Biochemist: What is the target, and where does the binder sit on it?

Structural biologist: It is an N-acetyltransferase domain-containing protein from Actinomycetota. The binder, a nanobody, lies mainly along one helix and reaches a neighbouring loop. Every structure and every effect on binding here comes from computation, and none from experiment.

Biochemist: The target sequence is: MPLLVDPVIAPEQFSNTTQPTLRTDVIVLRPWTERDAAAIVAAYQEPAIQRWHVRAMTSAEALHWILDAHTSWSEGTAASWAVEVDGAMAGRMTLKLQPAFGGAVASYWTCRWASGRGIAPRGLIAATSWAFEAGFHRIELEHSTANPASCRVAAKAGFEAEGTRRSAMLHADGWHDMHVHARIAGGR

The starting nanobody, numbered sequentially and not by an antibody scheme, is: EVQLLESGGGEVQPGGSLRLSCAASGFTFSKDYMSWYRQAPGKQREWVSIISPGGLAFYAESVKGRFTISRDNAKNTLYLQMSSLRAEDTAVYYCARIERPSLGSPNYKLHLYWGQGTLVTVKP

What holds them together at first?

Structural biologist: Binder Y33, I50, L56 and F58 surround target L67, and Y33 also hydrogen-bonds to target D68 and T71. In the binder's CDR3, R100 pairs with target D68 and E75, Y108 rests on target W65, and L110 lies against target E61 and H64. Each variant is compared with the parent, meaning the best design so far.

Biochemist: What do the binder swaps I50Q and A57V do?

Structural biologist: That variant is predicted to bind far more weakly. In the parent, I50 lies against target H64 and L67, while A57 only grazes L67. The variant cannot be placed reliably. A polar glutamine may suit that leucine poorly, but the valine could also contribute.

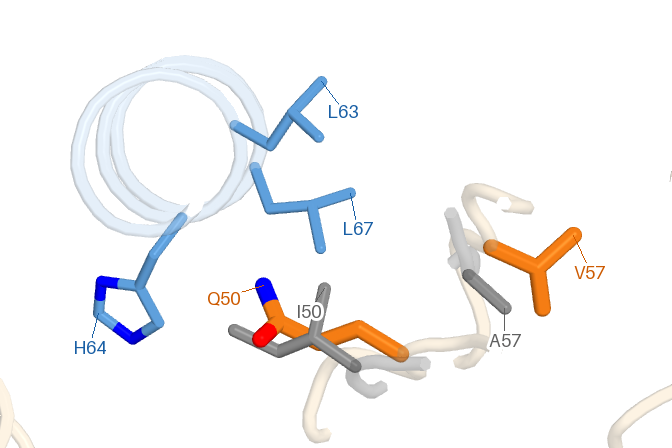
Binder swaps I50Q and A57V near target L63, H64 and L67, with old side chains gray, new ones orange and target residues blue. Only one of the repeated predictions is pictured each time, with dashes for its possible hydrogen bonds; only those that persist from model to model count as bonds in the text.

Biochemist: How about G54R, L56R, F58L and P101G?

Structural biologist: Predicted binding is much weaker, and no dependable pose emerges. The parent's L56 covers target L67 and H70, and its F58 spans target E34, L63, I66 and L67, whereas G54 and P101 contribute little contact. Adding charge and removing a ring plausibly spoils this largely hydrophobic patch.

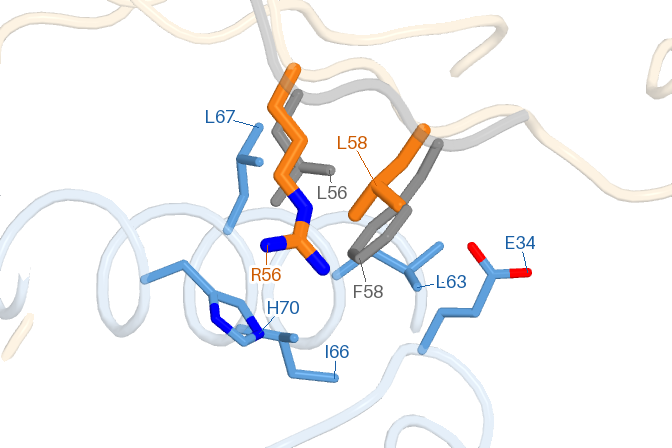
Binder swaps F58L and L56R beside target E34, L63, I66, L67 and H70.

Biochemist: And I50L, F58Q, Y59A and L110M?

Structural biologist: This one is also predicted to bind far more weakly. It replaces three packing residues, I50, F58 and L110, along with Y59, which just brushes target E34. Its placement is too uncertain to read new contacts or blame any one swap.

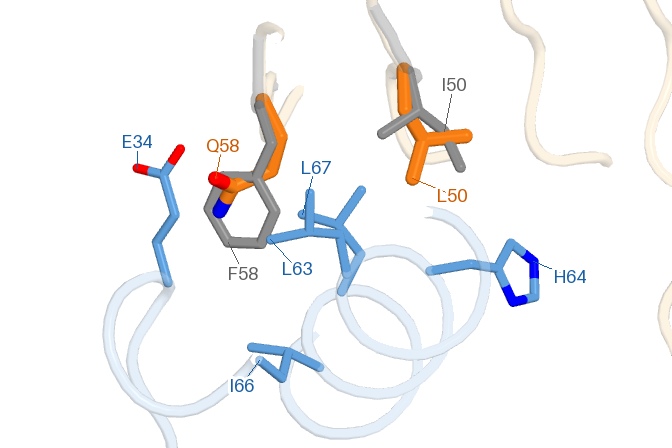
Binder swaps F58Q and I50L, laid onto the parent's pose, near target E34, L63, H64 and L67.

Biochemist: What happens with S52G, G54I and L112F?

Structural biologist: The variant is predicted to bind more tightly and becomes the parent. Binder G54 has no lasting contact, but I54 reaches target H70 and S74, covering more of the helix. Binder position 52 only skims the target either way, and 112 stays clear. The isoleucine is the likeliest cause, though it is not tested alone, and the gain comes despite binder W47 leaving target A60.

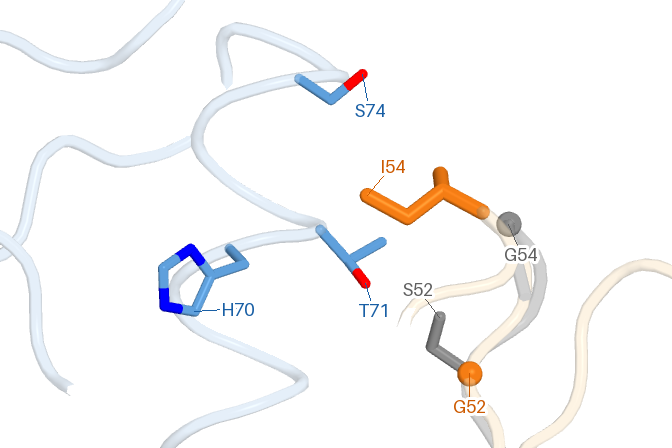
Binder swaps G54I and S52G with target H70, T71 and S74.

Biochemist: On that parent, what about G52Y, A57L, P106E and N107M?

Structural biologist: Binding is expected to be far weaker. The parent's G52 and A57 lightly touch target L67, and its P106 and N107 skim target V54 and R55. The variant has no trustworthy pose. A tyrosine at 52 may be too bulky so near the helix, but that is an inference.

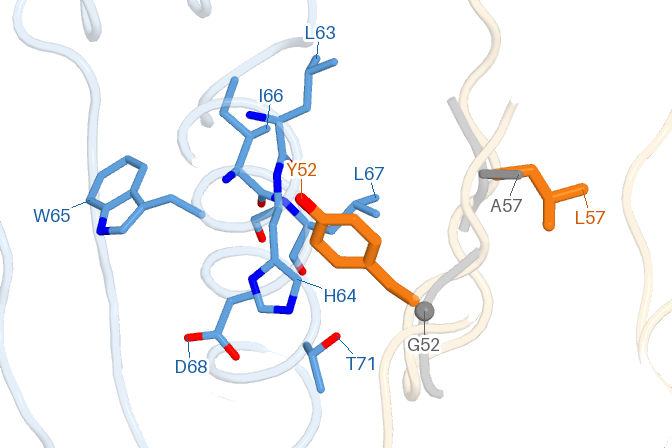
Binder swaps G52Y and A57L, laid onto the parent's pose, near target H64, L67, D68 and T71.

Biochemist: What comes of I98R, R100Y and S105W?

Structural biologist: The nanobody is predicted to bind more weakly. Binder position 98 trades packing on target H64 for a salt bridge to target E61. Position 100 gives up salt bridges to target D68 and E75 to lie on H64, and 105 keeps its backbone hydrogen bond to target R55. The pose moves, and binder Y108 loses its hydrogen bond to H64. The new contacts apparently fail to repay those losses.

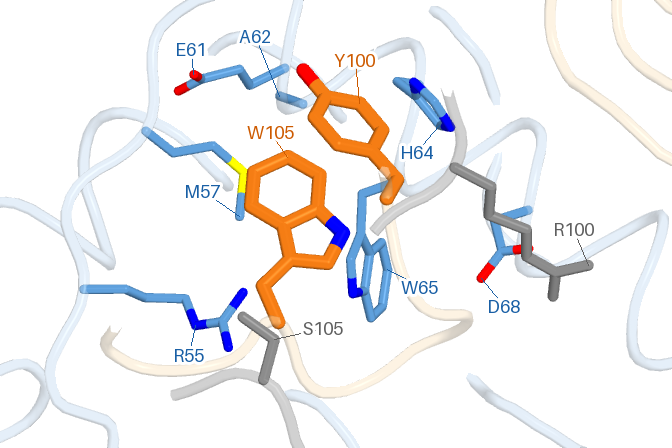
Binder swaps R100Y and S105W among target R55, E61, H64, W65 and D68.

Biochemist: And D32S, P101I, G104S and N107S?

Structural biologist: Tighter binding is predicted, so all four carry forward. None of the new side chains holds a steady contact, although the old P101 lies on target H64. Binder P106 gains a backbone hydrogen bond to target R55, while binder R100 loses its bridge to target E75. CDR3 may settle differently, but the contacts do not clearly explain the gain.

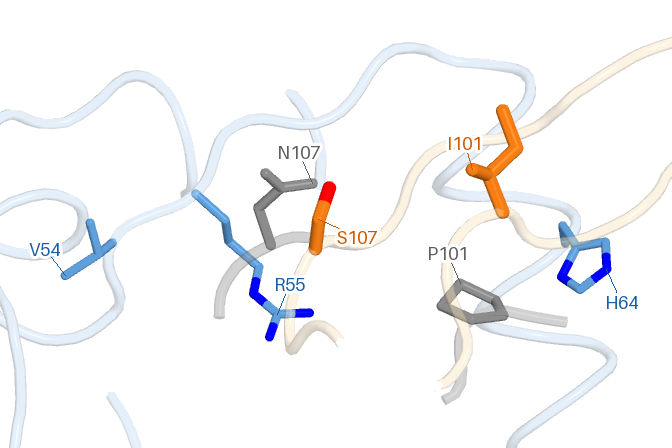
Binder swaps N107S and P101I near target V54, R55 and H64.

Biochemist: How do I50V, Y108M and L110Y fare?

Structural biologist: That variant is predicted to bind far more weakly. The parent's Y108 lies across target M57, E61, H64 and W65, with hydrogen bonds to the last two, whereas methionine merely grazes target R55. Binder L110 fits against target A60, E61 and H64, but tyrosine there hardly touches H64. Binder V50 still meets target L67 in the shifted pose, so the CDR3 losses look the likelier cause.

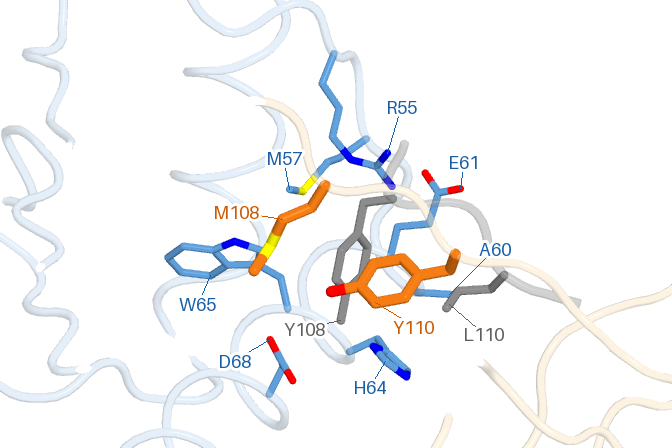
Binder swaps Y108M and L110Y beside target M57, A60, E61, H64 and W65.

Biochemist: What about I54F with Y59F?

Structural biologist: Here predicted binding is weaker. Binder I54 covers target H70, T71 and S74, while phenylalanine exchanges H70 for E75. Binder position 59 barely reaches target E34 with either ring, and Y108 stops packing against target H64. The branched aliphatic side chain may simply fit beside H70 better than a flat ring.

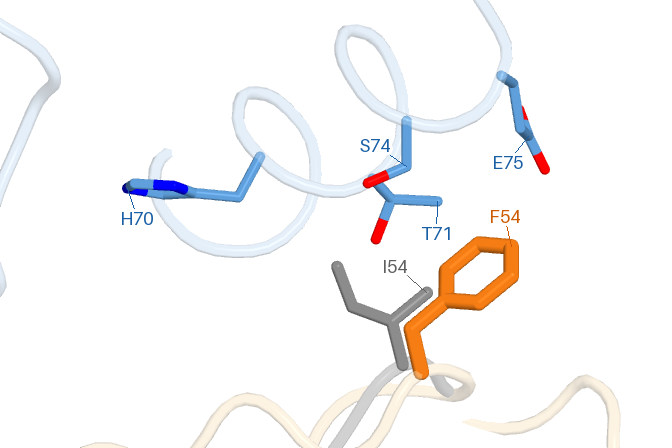
Binder swap I54F with target H70, T71, S74 and E75.

Biochemist: And L56F with F58R?

Structural biologist: The pair is predicted to weaken binding greatly, leaving no reliable pose. The parent's L56 and F58 both cover target L67, with F58 also on target E34 and I66. Arginine might seem a partner for that glutamate, but it probably cannot replace a ring over the hydrophobic residues.

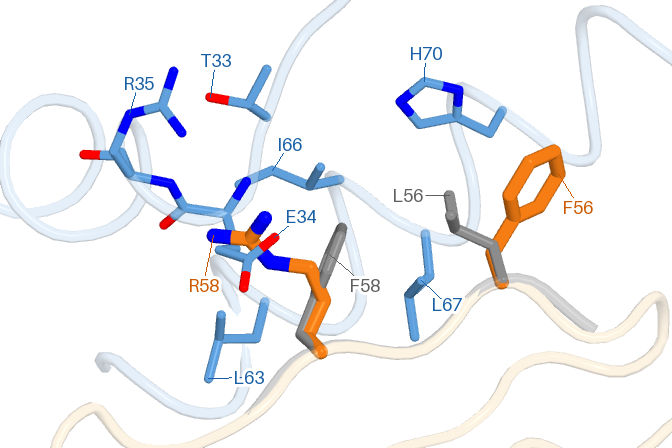
Binder swaps F58R and L56F, laid onto the parent's pose, near target E34, I66, L67 and H70.

Biochemist: What follows from Y33F, G52S, K109P and L110I?

Structural biologist: This variant is predicted to bind much more weakly. Binder F33 still lies on the helix but lacks the hydroxyl that bonds to target D68 and T71. Binder I110 only brushes target E61, losing leucine's broader fit, and P109 loses lysine's faint touch there. Binder S52 gains packing on target L67, and the pose shifts. The swaps at 33 and 110 look conservative, yet either could be costly.

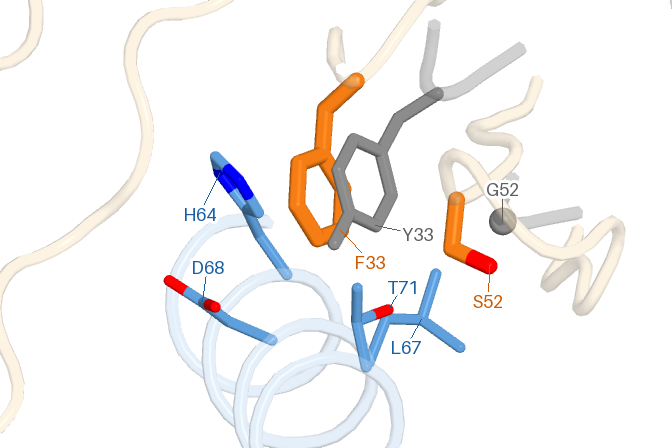
Binder swaps Y33F and G52S beside target H64, L67, D68 and T71.

Biochemist: What do Y59R and H111Q do?

Structural biologist: With those, the nanobody is predicted to bind more tightly, and it becomes the parent. Where Y59 hardly touches target E34, R59 forms a salt bridge, taking over from binder K64. Position 111 has no steady contact before or after. Arginine may be the better-placed partner for that glutamate, though the two swaps are not separated.

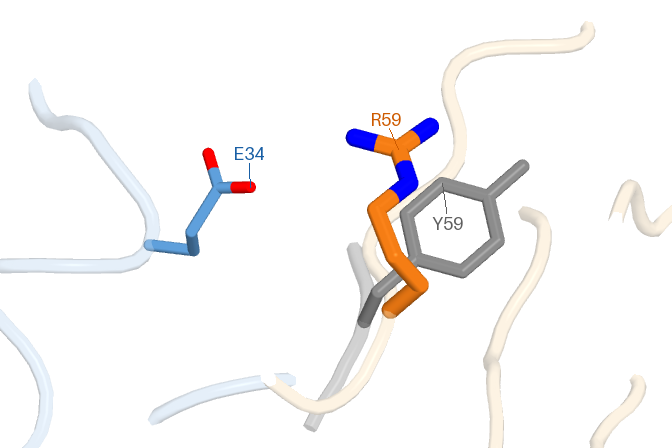
Binder swap Y59R with target E34.

Biochemist: How about P53A, I54Y, L56V and S107D?

Structural biologist: Weaker binding is predicted. Binder Y54 hydrogen-bonds to target E75 but leaves target H70, as phenylalanine does. Binder V56 retains target L67 and H70, and positions 53 and 107 contribute little contact. Even with binder R100 and Y108 gaining polar contacts to target D68, the variant falls behind, perhaps because the fit around H70 is poorer.

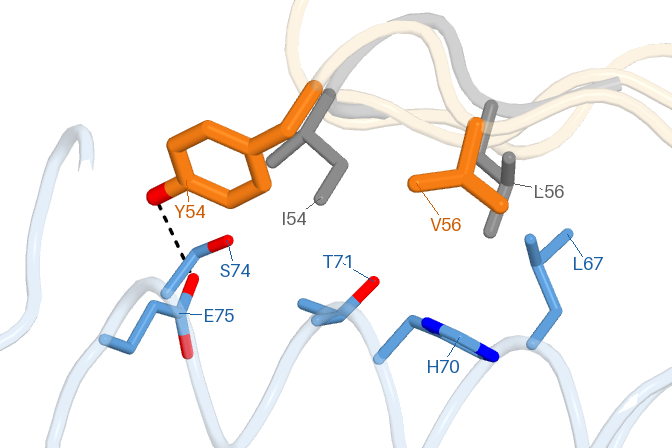
Binder swaps I54Y and L56V near target L67, H70, T71, S74 and E75.

Biochemist: And R100L, P106W, Y108V and L110H?

Structural biologist: That combination is predicted to bind far more weakly. Binder L100 removes a positive charge near target R55 and lies on target H64 and D68. Binder W106 keeps target V54 and adds target M169 and L170. However, V108 loses the tyrosine's packing and hydrogen bonds, H110 lacks leucine's contact with target A60, and binder R59 loses its salt bridge. Those losses seem to outweigh the additions.

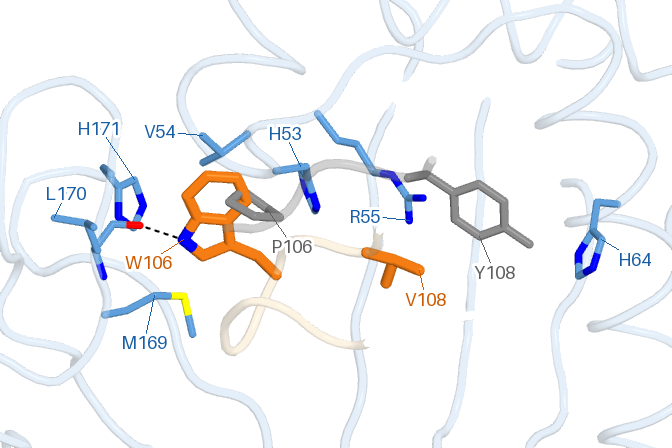
Binder swaps P106W and Y108V among target V54, R55, H64, M169 and L170.

Biochemist: What about I54R with L110T?

Structural biologist: Much weaker binding is expected. Binder R54 keeps target S74 but loses H70 and T71. Binder T110 hydrogen-bonds to target E61 in place of packing across A60, E61 and H64. The pose moves, and binder R59 parts from target E34. Polar side chains appear to be poor substitutes for the aliphatic ones, though their shares are unresolved.

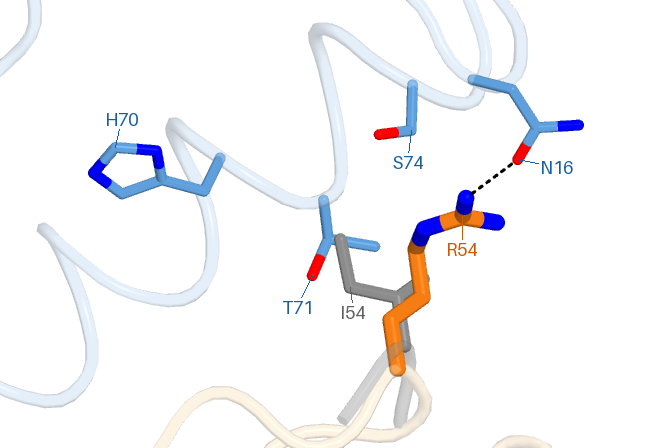
Binder swap I54R near target H70, T71 and S74.

Biochemist: Which design comes out best overall?

Structural biologist: The one carrying D32S, S52G, G54I, Y59R, P101I, G104S, N107S, H111Q and L112F. It is predicted to bind far more tightly than the start, with a confidently modelled interface.

Its sequence is: EVQLLESGGGEVQPGGSLRLSCAASGFTFSKSYMSWYRQAPGKQREWVSIIGPIGLAFRAESVKGRFTISRDNAKNTLYLQMSSLRAEDTAVYYCARIERISLSSPSYKLQFYWGQGTLVTVKP

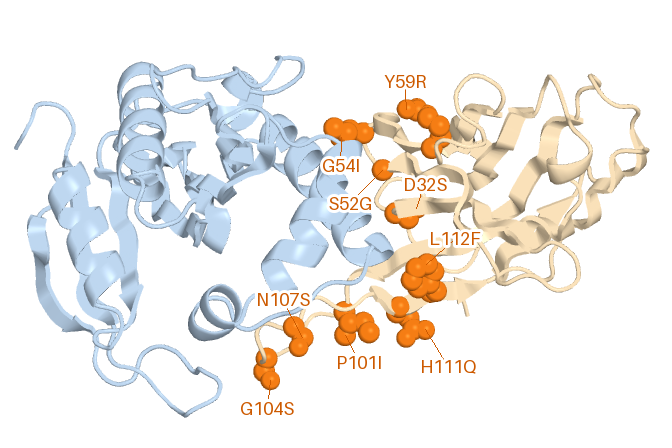
The whole final complex, with the target pale blue, the binder pale orange and side chains that differ from the start as orange spheres.

Biochemist: So what does this target want from a binder?

Structural biologist: The predictions favor hydrophobic cover around target L63, I66 and L67, supplied by binder W47, I50, L56 and an aromatic F58. They favor isoleucine at binder 54, extending that cover to target H70, T71 and S74, and arginine at 59, opposite target E34. Tyrosines suit binder 33 and 108, combining packing with hydrogen bonds, the first to target D68 and the second to target H64 and the W65 backbone. Leucine suits binder 110, against target A60, E61 and H64.

They disfavor rings or arginine at binder 54, bulk at 52, polar or charged residues at 50, 56 and 58, and loss of either tyrosine. Every variant replacing L110, even with isoleucine, is predicted to bind far more weakly. Because the swaps come in groups, these preferences are inferences, but they favor keeping the central contacts intact while adding new ones at the edges.